The target is a GCN5 family N-acetyltransferase from Tetragenococcus.

Target sequence: MQTKIKKFSELTLHQYHYLMANRVAVFVVEQACPYQEIDAIDMQAYHFWLEDEQANLLAYARVYSEEHLVHFGRVLVKKKERGKGLGKELVRQIIEWIQVYFPGGKNAY

Starting nanobody, numbered sequentially along the chain: EVQLVESGGGLVQPGGSLRLSCAASGFTIIGNVLAWYRQAPGKGRELVAGILRDGVLLYADSVKGRFTISRDNAKNTLYLQMNSLRPEDTAVYYCAAMHRSRGSYRWELHWGQGTLVTVSS

This is the structural model for those sequences.
């Protein structure tokens, strides 16, 4: 299991497409929430995800700054991977990442 | 007594290399989030490189490919190998160790005193 952390500009077109396809499948299709899922925040965000040995997505979130706070959202775990603690693990890594980049700063967790 | 002590700073020419060390005493670096920061004159403190508890490595864009963070758990020491140094790398370099106890919402943060790196002809 590997963690990937990339800015928007570091994503390949195939990686971006793959991540967005999974977000749409979970938030729009599975959860039936017809909001504007893909938005401009994606272009300023860091994209965090967990992969298995075959580069299959296990879990994902995005991290961004807004109004002097650091936020994360779009947290998903692939349906068949749920109940294994992967979401908690990803969020723990994000919190550690935020602490490293903003030591002693305020956070929106 | 908890202490982090940096060493290995100095004056070096552009293109040169230095290796910084950060020796911890009074606690183990195992289980901490570890990082190097730097502060140039008139600027804020910025991240240089970090190691998360699970071993994920982080680098500032300005140092990627030139700097390497590492640790030696047996020596309780954090390292920063700095290659291809540039004048803009001139700064005081600080190491930090950070942890959050299980069930705690607060980070415990320890800073070193800093070591000066000057890159100049």
């Amino acid at each position: 299991m590997q963690t990937k952390i990339k800015k928007f500009s570091e994503l390949t077109l195939h990686q971006y497409h793959y991540l967005m396809a999974n977000r749409v499948a979970v938030f729009v299709v599975e959860q039936a929430c017809p909001y504007q899922e893909i938005d401009a925040i994606d272009m300023q965000a860091y994209h965090f995800w967990l992969e298995d040995e075959q580069a299959n997505l296990l879990a994902y979130a995005r991290v961004y700054s807004e109004e002097h706070l650091v936020h994360f959202g779009r947290v998903l775990v692939k349906k068949k991977e749920r109940g294994k603690g992967l979401g908690k693990e990803l969020v723990r890594q994000i919190i550690e990442w935020i602490q490293v980049y903003f030591p002693g700063g305020k956070n929106a967790y | 007594e908890v202490q982090l002590v940096e060493s290995g700073g100095g004056l070096v020419q552009p293109g040169g290399s230095l290796r910084l060390s950060c020796a911890a005493s009074g606690f183990t670096i195992i289980g901490n989030v570890l990082a190097w920061y730097r502060q140039a004159p008139g600027k804020g403190r910025e991240l240089v490189a970090g190691i998360l508890r699970d071993g994920v490595l982080l680098y500032a864009d300005s140092v990627k490919g030139r700097f390497t963070i590492s640790r030696d758990n047996a020596k309780n020491t954090l390292y920063l190998q700095m290659n291809s140094l540039r004048p803009e790398d001139t700064a005081v370099y600080y190491c930090a160790a950070m942890h959050r106890s299980r069930g705690s919402y607060r980070w415990e943060l320890h800073w070193g005193q800093g070591t000066l790196v000057t890159v100049s002809s």

All structures and effects on binding described here are computed, and none has been tested by experiment.

The first mutant changes Arg53 to His and Leu58 to Arg, both in the binder's CDR2. Arg53 lies against target Glu96, forming a salt bridge and a backbone hydrogen bond, while Leu58 rests on target Trp97, Val100 and Tyr101. Predicted binding is much weaker than for the starting design. No reliable complex emerges. A charge on that hydrophobic patch is plausibly costly, but the two mutations cannot be judged separately.

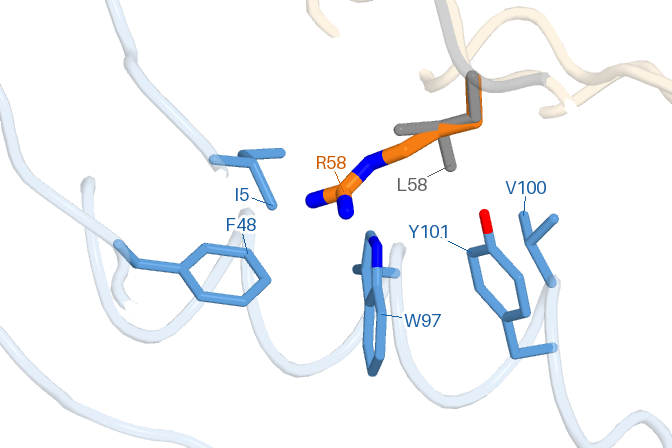
Leu58 to Arg on the earlier design's pose, with the old side chain gray, the new one orange, and target residues including Trp97, Val100 and Tyr101 blue. In every panel, a dashed line is a polar contact in that particular model; some don't hold up in repeat predictions, and the text doesn't count them.

Next, binder Arg53 to Ser is tried alone, replacing a side chain that pairs with target Glu96 but also sits near the like charge of target Arg92. The mutant comes out far behind in the prediction. Its placement is uncertain; with these neighbouring binder residues, serine may be unable to make up for the lost salt bridge and packing.

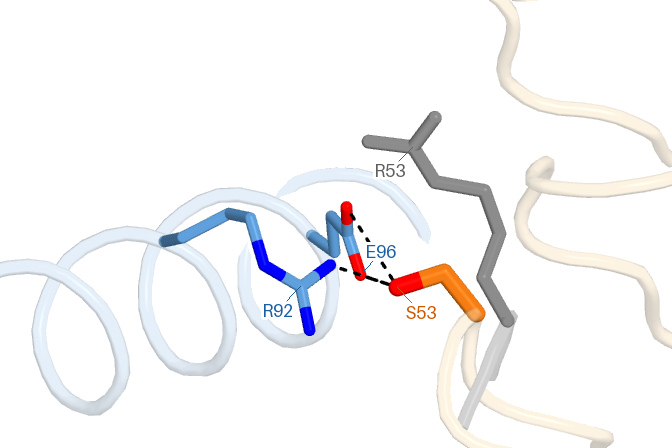
Arg53 to Ser, with target Arg92 and Glu96.

In CDR3, Met98 to Ala shortens a binder side chain that leans on target Gln99. This is expected to reduce affinity sharply. The model gives no dependable arrangement, though a lone methyl group probably cannot fill the space that methionine occupies.

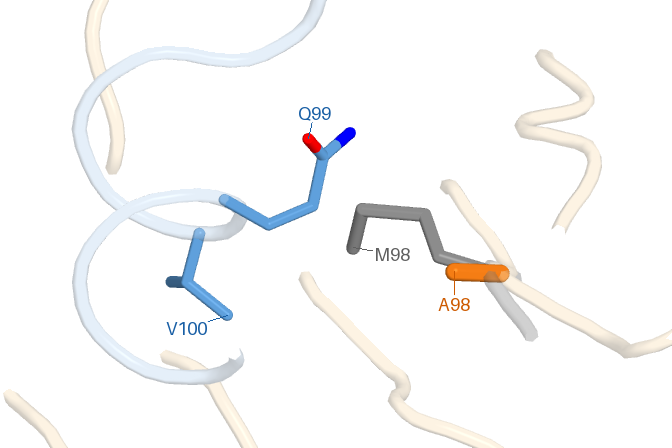
Met98 to Ala on the earlier pose, beside target Gln99 and Val100.

Binder Leu52, which lies against target Glu96 from CDR2, is changed to Val. The modelled interaction gets weaker. The new contacts are unclear, but valine is shorter and branches nearer the backbone, so it may fit the target helix less well.

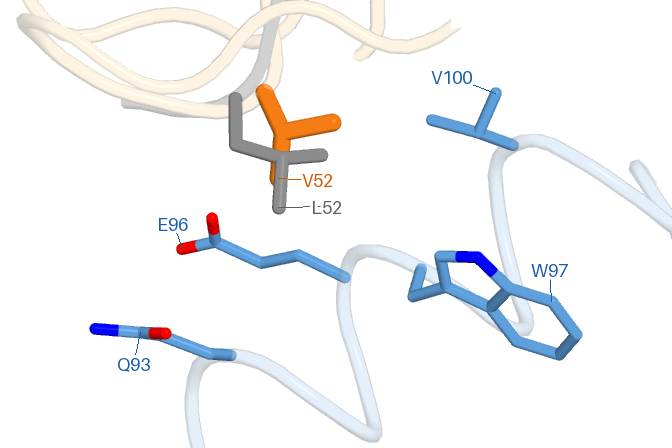
Leu52 to Val on the earlier pose, near target Gln93, Glu96, Trp97 and Val100.

Another CDR2 mutant combines Leu52 to Ile with Val56 to Gly, at residues touching target Glu96 and Thr3 respectively. Predicted binding is far weaker, and the starting design remains the best so far. The complex is too uncertain to inspect. Isoleucine shares valine's early branching, while glycine removes a side chain and loosens the backbone, so either could contribute.

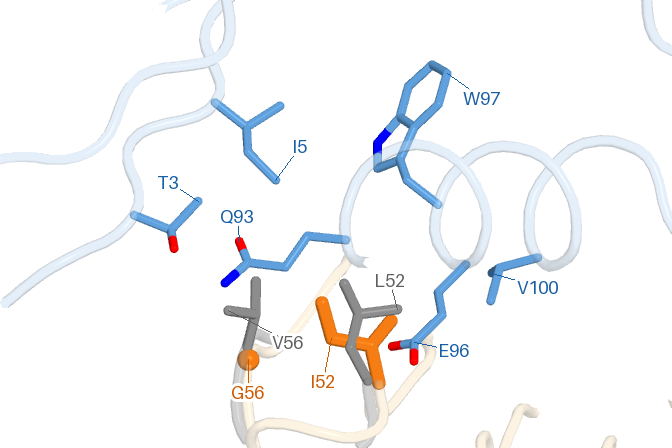
Leu52 to Ile and Val56 to Gly on the earlier pose, with target residues including Thr3 and Glu96.

Binder Arg53 to Lys keeps the positive charge opposite its salt-bridge partner, target Glu96. In the prediction, this mutant falls far behind. It has no well-defined position on the target. Charge alone seems insufficient here, perhaps because lysine differs from arginine in reach and hydrogen-bond geometry.

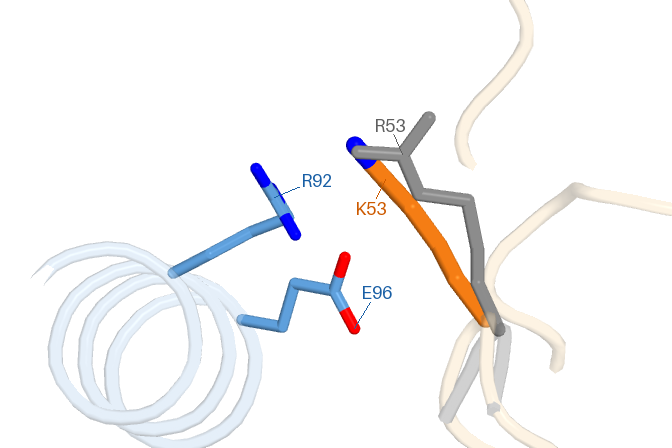
Arg53 to Lys on the earlier pose, facing target Arg92 and Glu96.

Val56 to Leu lengthens the CDR2 side chain that meets Thr3 on a target strand. The modelled interaction gets much stronger, and the mutation is carried forward in the new best design so far. Leu56 still touches the same threonine. Its extra reach may give a snugger fit, although the contacts alone do not explain so large a gain.

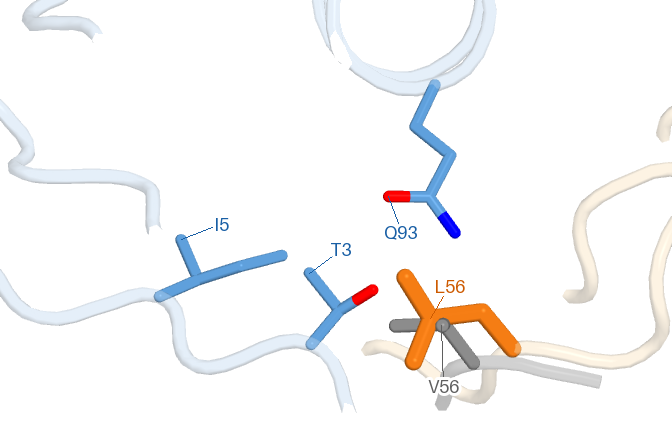
Val56 to Leu, with target Thr3, Ile5 and Gln93.

With Leu56 in place, binder Arg53 to Ser is tried again; the arginine still forms its salt bridge to target Glu96. Predicted binding is much weaker than for the best design so far. Again no trustworthy complex appears, suggesting that Leu56 does not compensate for this substitution.

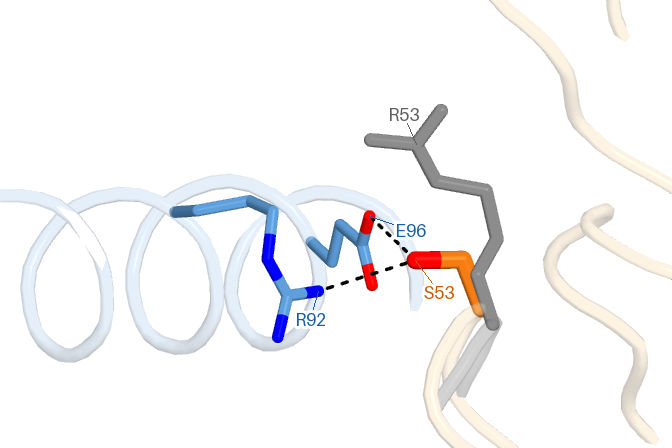
Arg53 to Ser, shown beside target Arg92 and Glu96.

Tyr59 to Ile alters a CDR2 residue that only grazes target Tyr101. A large reduction in affinity is expected. The binding geometry is unresolved, and so faint a contact hardly explains the loss. The tyrosine may instead support the binder's own structure.

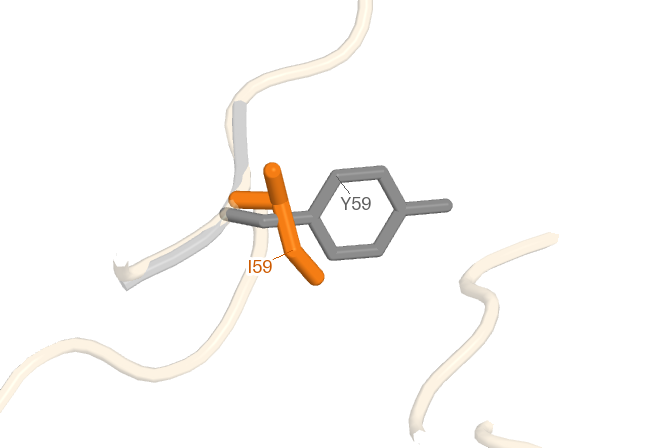
Tyr59 to Ile on the earlier pose, with no target residue near enough to draw.

In CDR3, Trp107 to Lys replaces a ring that covers target Glu96 and Gln99. The mutant comes out far behind in the prediction. Lysine could in principle pair with the glutamate, but the model offers no firm placement. Loss of the broad aromatic surface is a likely cause.

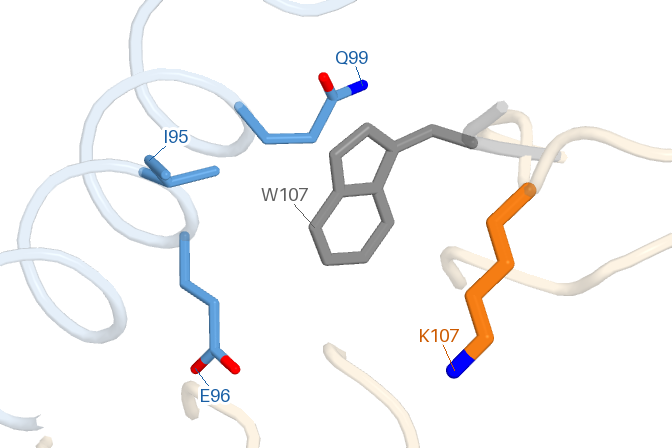
Trp107 to Lys on the earlier pose, near target Ile95, Glu96 and Gln99.

Val33 to His in CDR1 and Leu52 to Tyr in CDR2 change two binder residues that both press against target Glu96. The modelled interaction gets far weaker. New contacts cannot be assigned with confidence; either of the larger, more polar rings might crowd the helix.

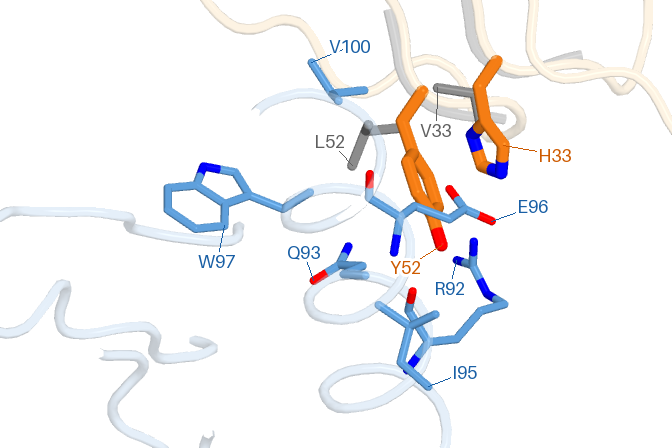
Val33 to His and Leu52 to Tyr on the earlier pose, with target residues including Gln93, Glu96 and Val100.

The next mutant pairs Arg53 to Tyr with Leu109 to Arg. Binder Arg53 has its salt bridge to target Glu96, and Leu109 in CDR3 rests on target Pro103. Predicted binding is much weaker. Tyr53 retains only the backbone hydrogen bond to target Glu96. Arg109 hydrogen-bonds to the target's Gln99 side chain and the backbone of Gln99 and Pro103, and touches target Gly104, while binder Met98 loses contact with Gln99. The added polar contacts apparently do not repay what is lost at these sites.

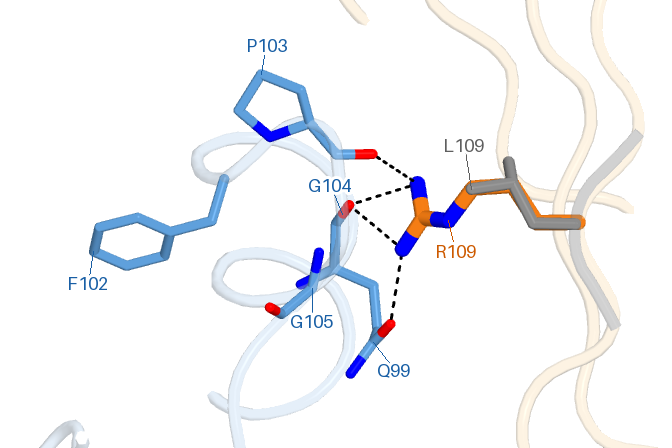
Leu109 to Arg, with target residues including Gln99, Pro103 and Gly104.

Ala35 to Lys comes together with Leu58 to Phe. Binder Ala35 in CDR1 just brushes target Val100, and Leu58 sits on target Trp97 and Val100. The pair is expected to reduce affinity greatly, leaving the Leu56 design as the best so far. Without a reliable structure, a buried lysine charge and crowding by the phenyl ring both remain possible explanations.

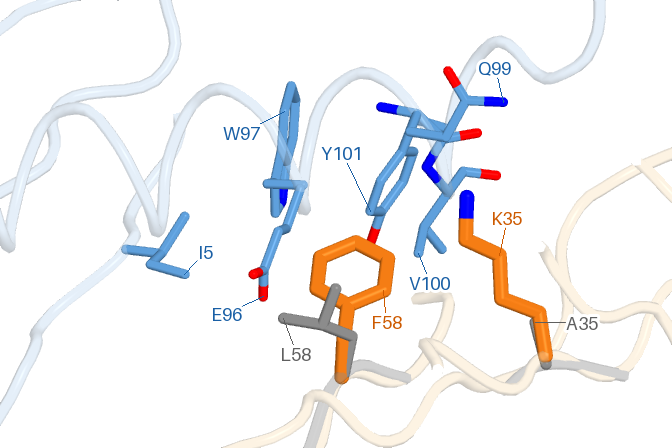
Ala35 to Lys and Leu58 to Phe on the earlier pose, with target residues including Trp97, Val100 and Tyr101.

Asp54 to Ser in CDR2 is combined with His99 to Arg in CDR3. In the best design so far, Asp54 forms a salt bridge with target Arg92 and a hydrogen bond to Gln93, but lies near the target's negative Glu89. Binder His99 makes no consistent target contact. Predicted binding is stronger, and both mutations are kept. Ser54 lies against target Gln93, Arg99 has no steady partner on the target, and binder Arg53 loses its salt bridge to target Glu96. Relief of repulsion near Glu89 may help, as may a more positive binder facing an acidic patch, but neither mutation is tested alone.

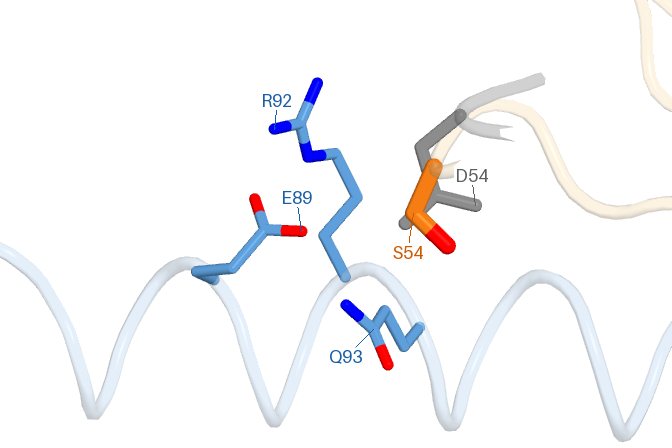
Asp54 to Ser, with target Glu89, Arg92 and Gln93.

On this background, Val33 to Ile is paired with Trp107 to Thr. Binder Val33 touches target Glu96, and Trp107 spans target Ile95, Glu96 and Gln99. The mutant comes out behind in the prediction. Ile33 keeps the Glu96 contact, whereas Thr107 offers just a hydrogen bond to Gln99. Elsewhere, binder Arg53 regains its salt bridge and no longer sits close to target Arg92, binder Leu58 reaches target Tyr101, and binder Leu52 loses contact with target Gln93. Losing the tryptophan's surface may outweigh the gains, in keeping with the lysine mutant at that position, though Ile33 could also contribute.

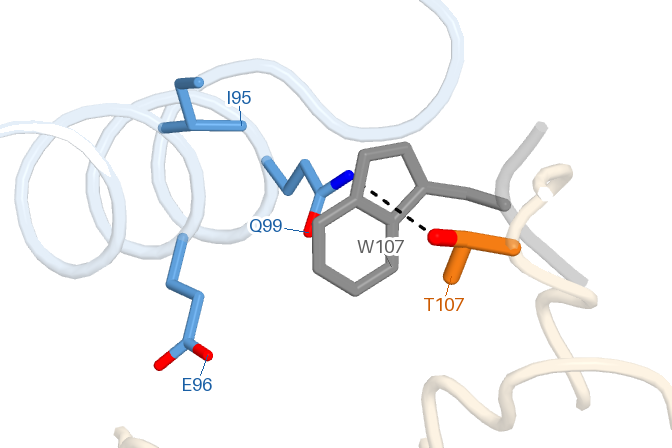
Trp107 to Thr, with target Ile95, Glu96 and Gln99.

Asn32 to Tyr in CDR1 is tried together with Arg53 to Ser. Binder Asn32 has no lasting target contact. Arg53 lies against target Glu96 with a backbone hydrogen bond but no salt bridge, and remains near target Arg92. The modelled interaction gets stronger, and both mutations are retained. Ser53 keeps the backbone bond and adds hydrogen bonds to target Arg92 and Glu96. Tyr32 makes no steady contact, while binder Arg100 now meets target Ile95. Serine fares badly in the earlier predictions, where it displaces a salt bridge; here it may mainly remove repulsion from Arg92. An indirect effect of Tyr32 on the loops is also possible.

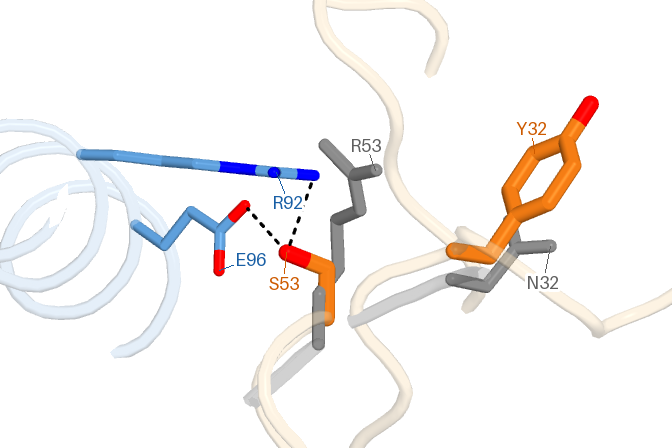
Arg53 to Ser and Asn32 to Tyr, with target Arg92 and Glu96.

The best design overall carries Asn32 to Tyr, Arg53 to Ser, Asp54 to Ser, Val56 to Leu and His99 to Arg. Its predicted binding is much stronger than that of the starting design, and its interface is modelled with confidence.

Final sequence: EVQLVESGGGLVQPGGSLRLSCAASGFTIIGYVLAWYRQAPGKGRELVAGILSSGLLLYADSVKGRFTISRDNAKNTLYLQMNSLRPEDTAVYYCAAMRRSRGSYRWELHWGQGTLVTVSS

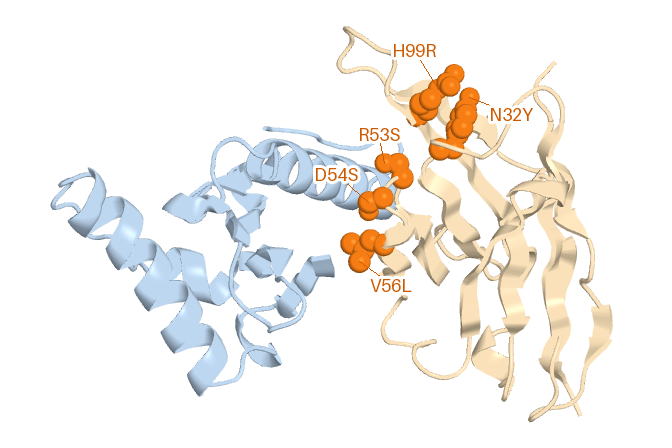
The whole final complex, with the target pale blue, the binder pale orange and side chains that differ from the start as orange spheres.

Against this target, the predictions favor closely fitted nonpolar side chains along the helix that runs through Gln93 to Tyr101. Binder Val33 and Leu52 meet target Glu96, binder Leu58 covers target Trp97 and Val100, and the long Met98 and broad Trp107 of CDR3 lie against target Gln99. At binder position 56, leucine is strongly preferred to valine beside target Thr3. The framework adds contacts that no mutant probes: Tyr37, Leu47 and Trp111 around target Val100, Tyr101 and Pro103, and a salt bridge from Asp61 to target Lys7.

Facing the mixed charges of target Glu89, Arg92 and Glu96, the predictions favor small, neutral, polar residues at binder positions 53 and 54, but only in context. Ser54 comes out ahead together with Arg99, and Ser53 only alongside both of these and Tyr32; otherwise arginine is preferred at 53. The predictions argue against trimming binder Met98 or Trp107, replacing Tyr59 with isoleucine, or swapping Leu52 for a side chain that branches near the backbone. More tentatively, since the evidence comes from paired mutations, they also disfavor added charge or bulk against the hydrophobic patch around target Val100.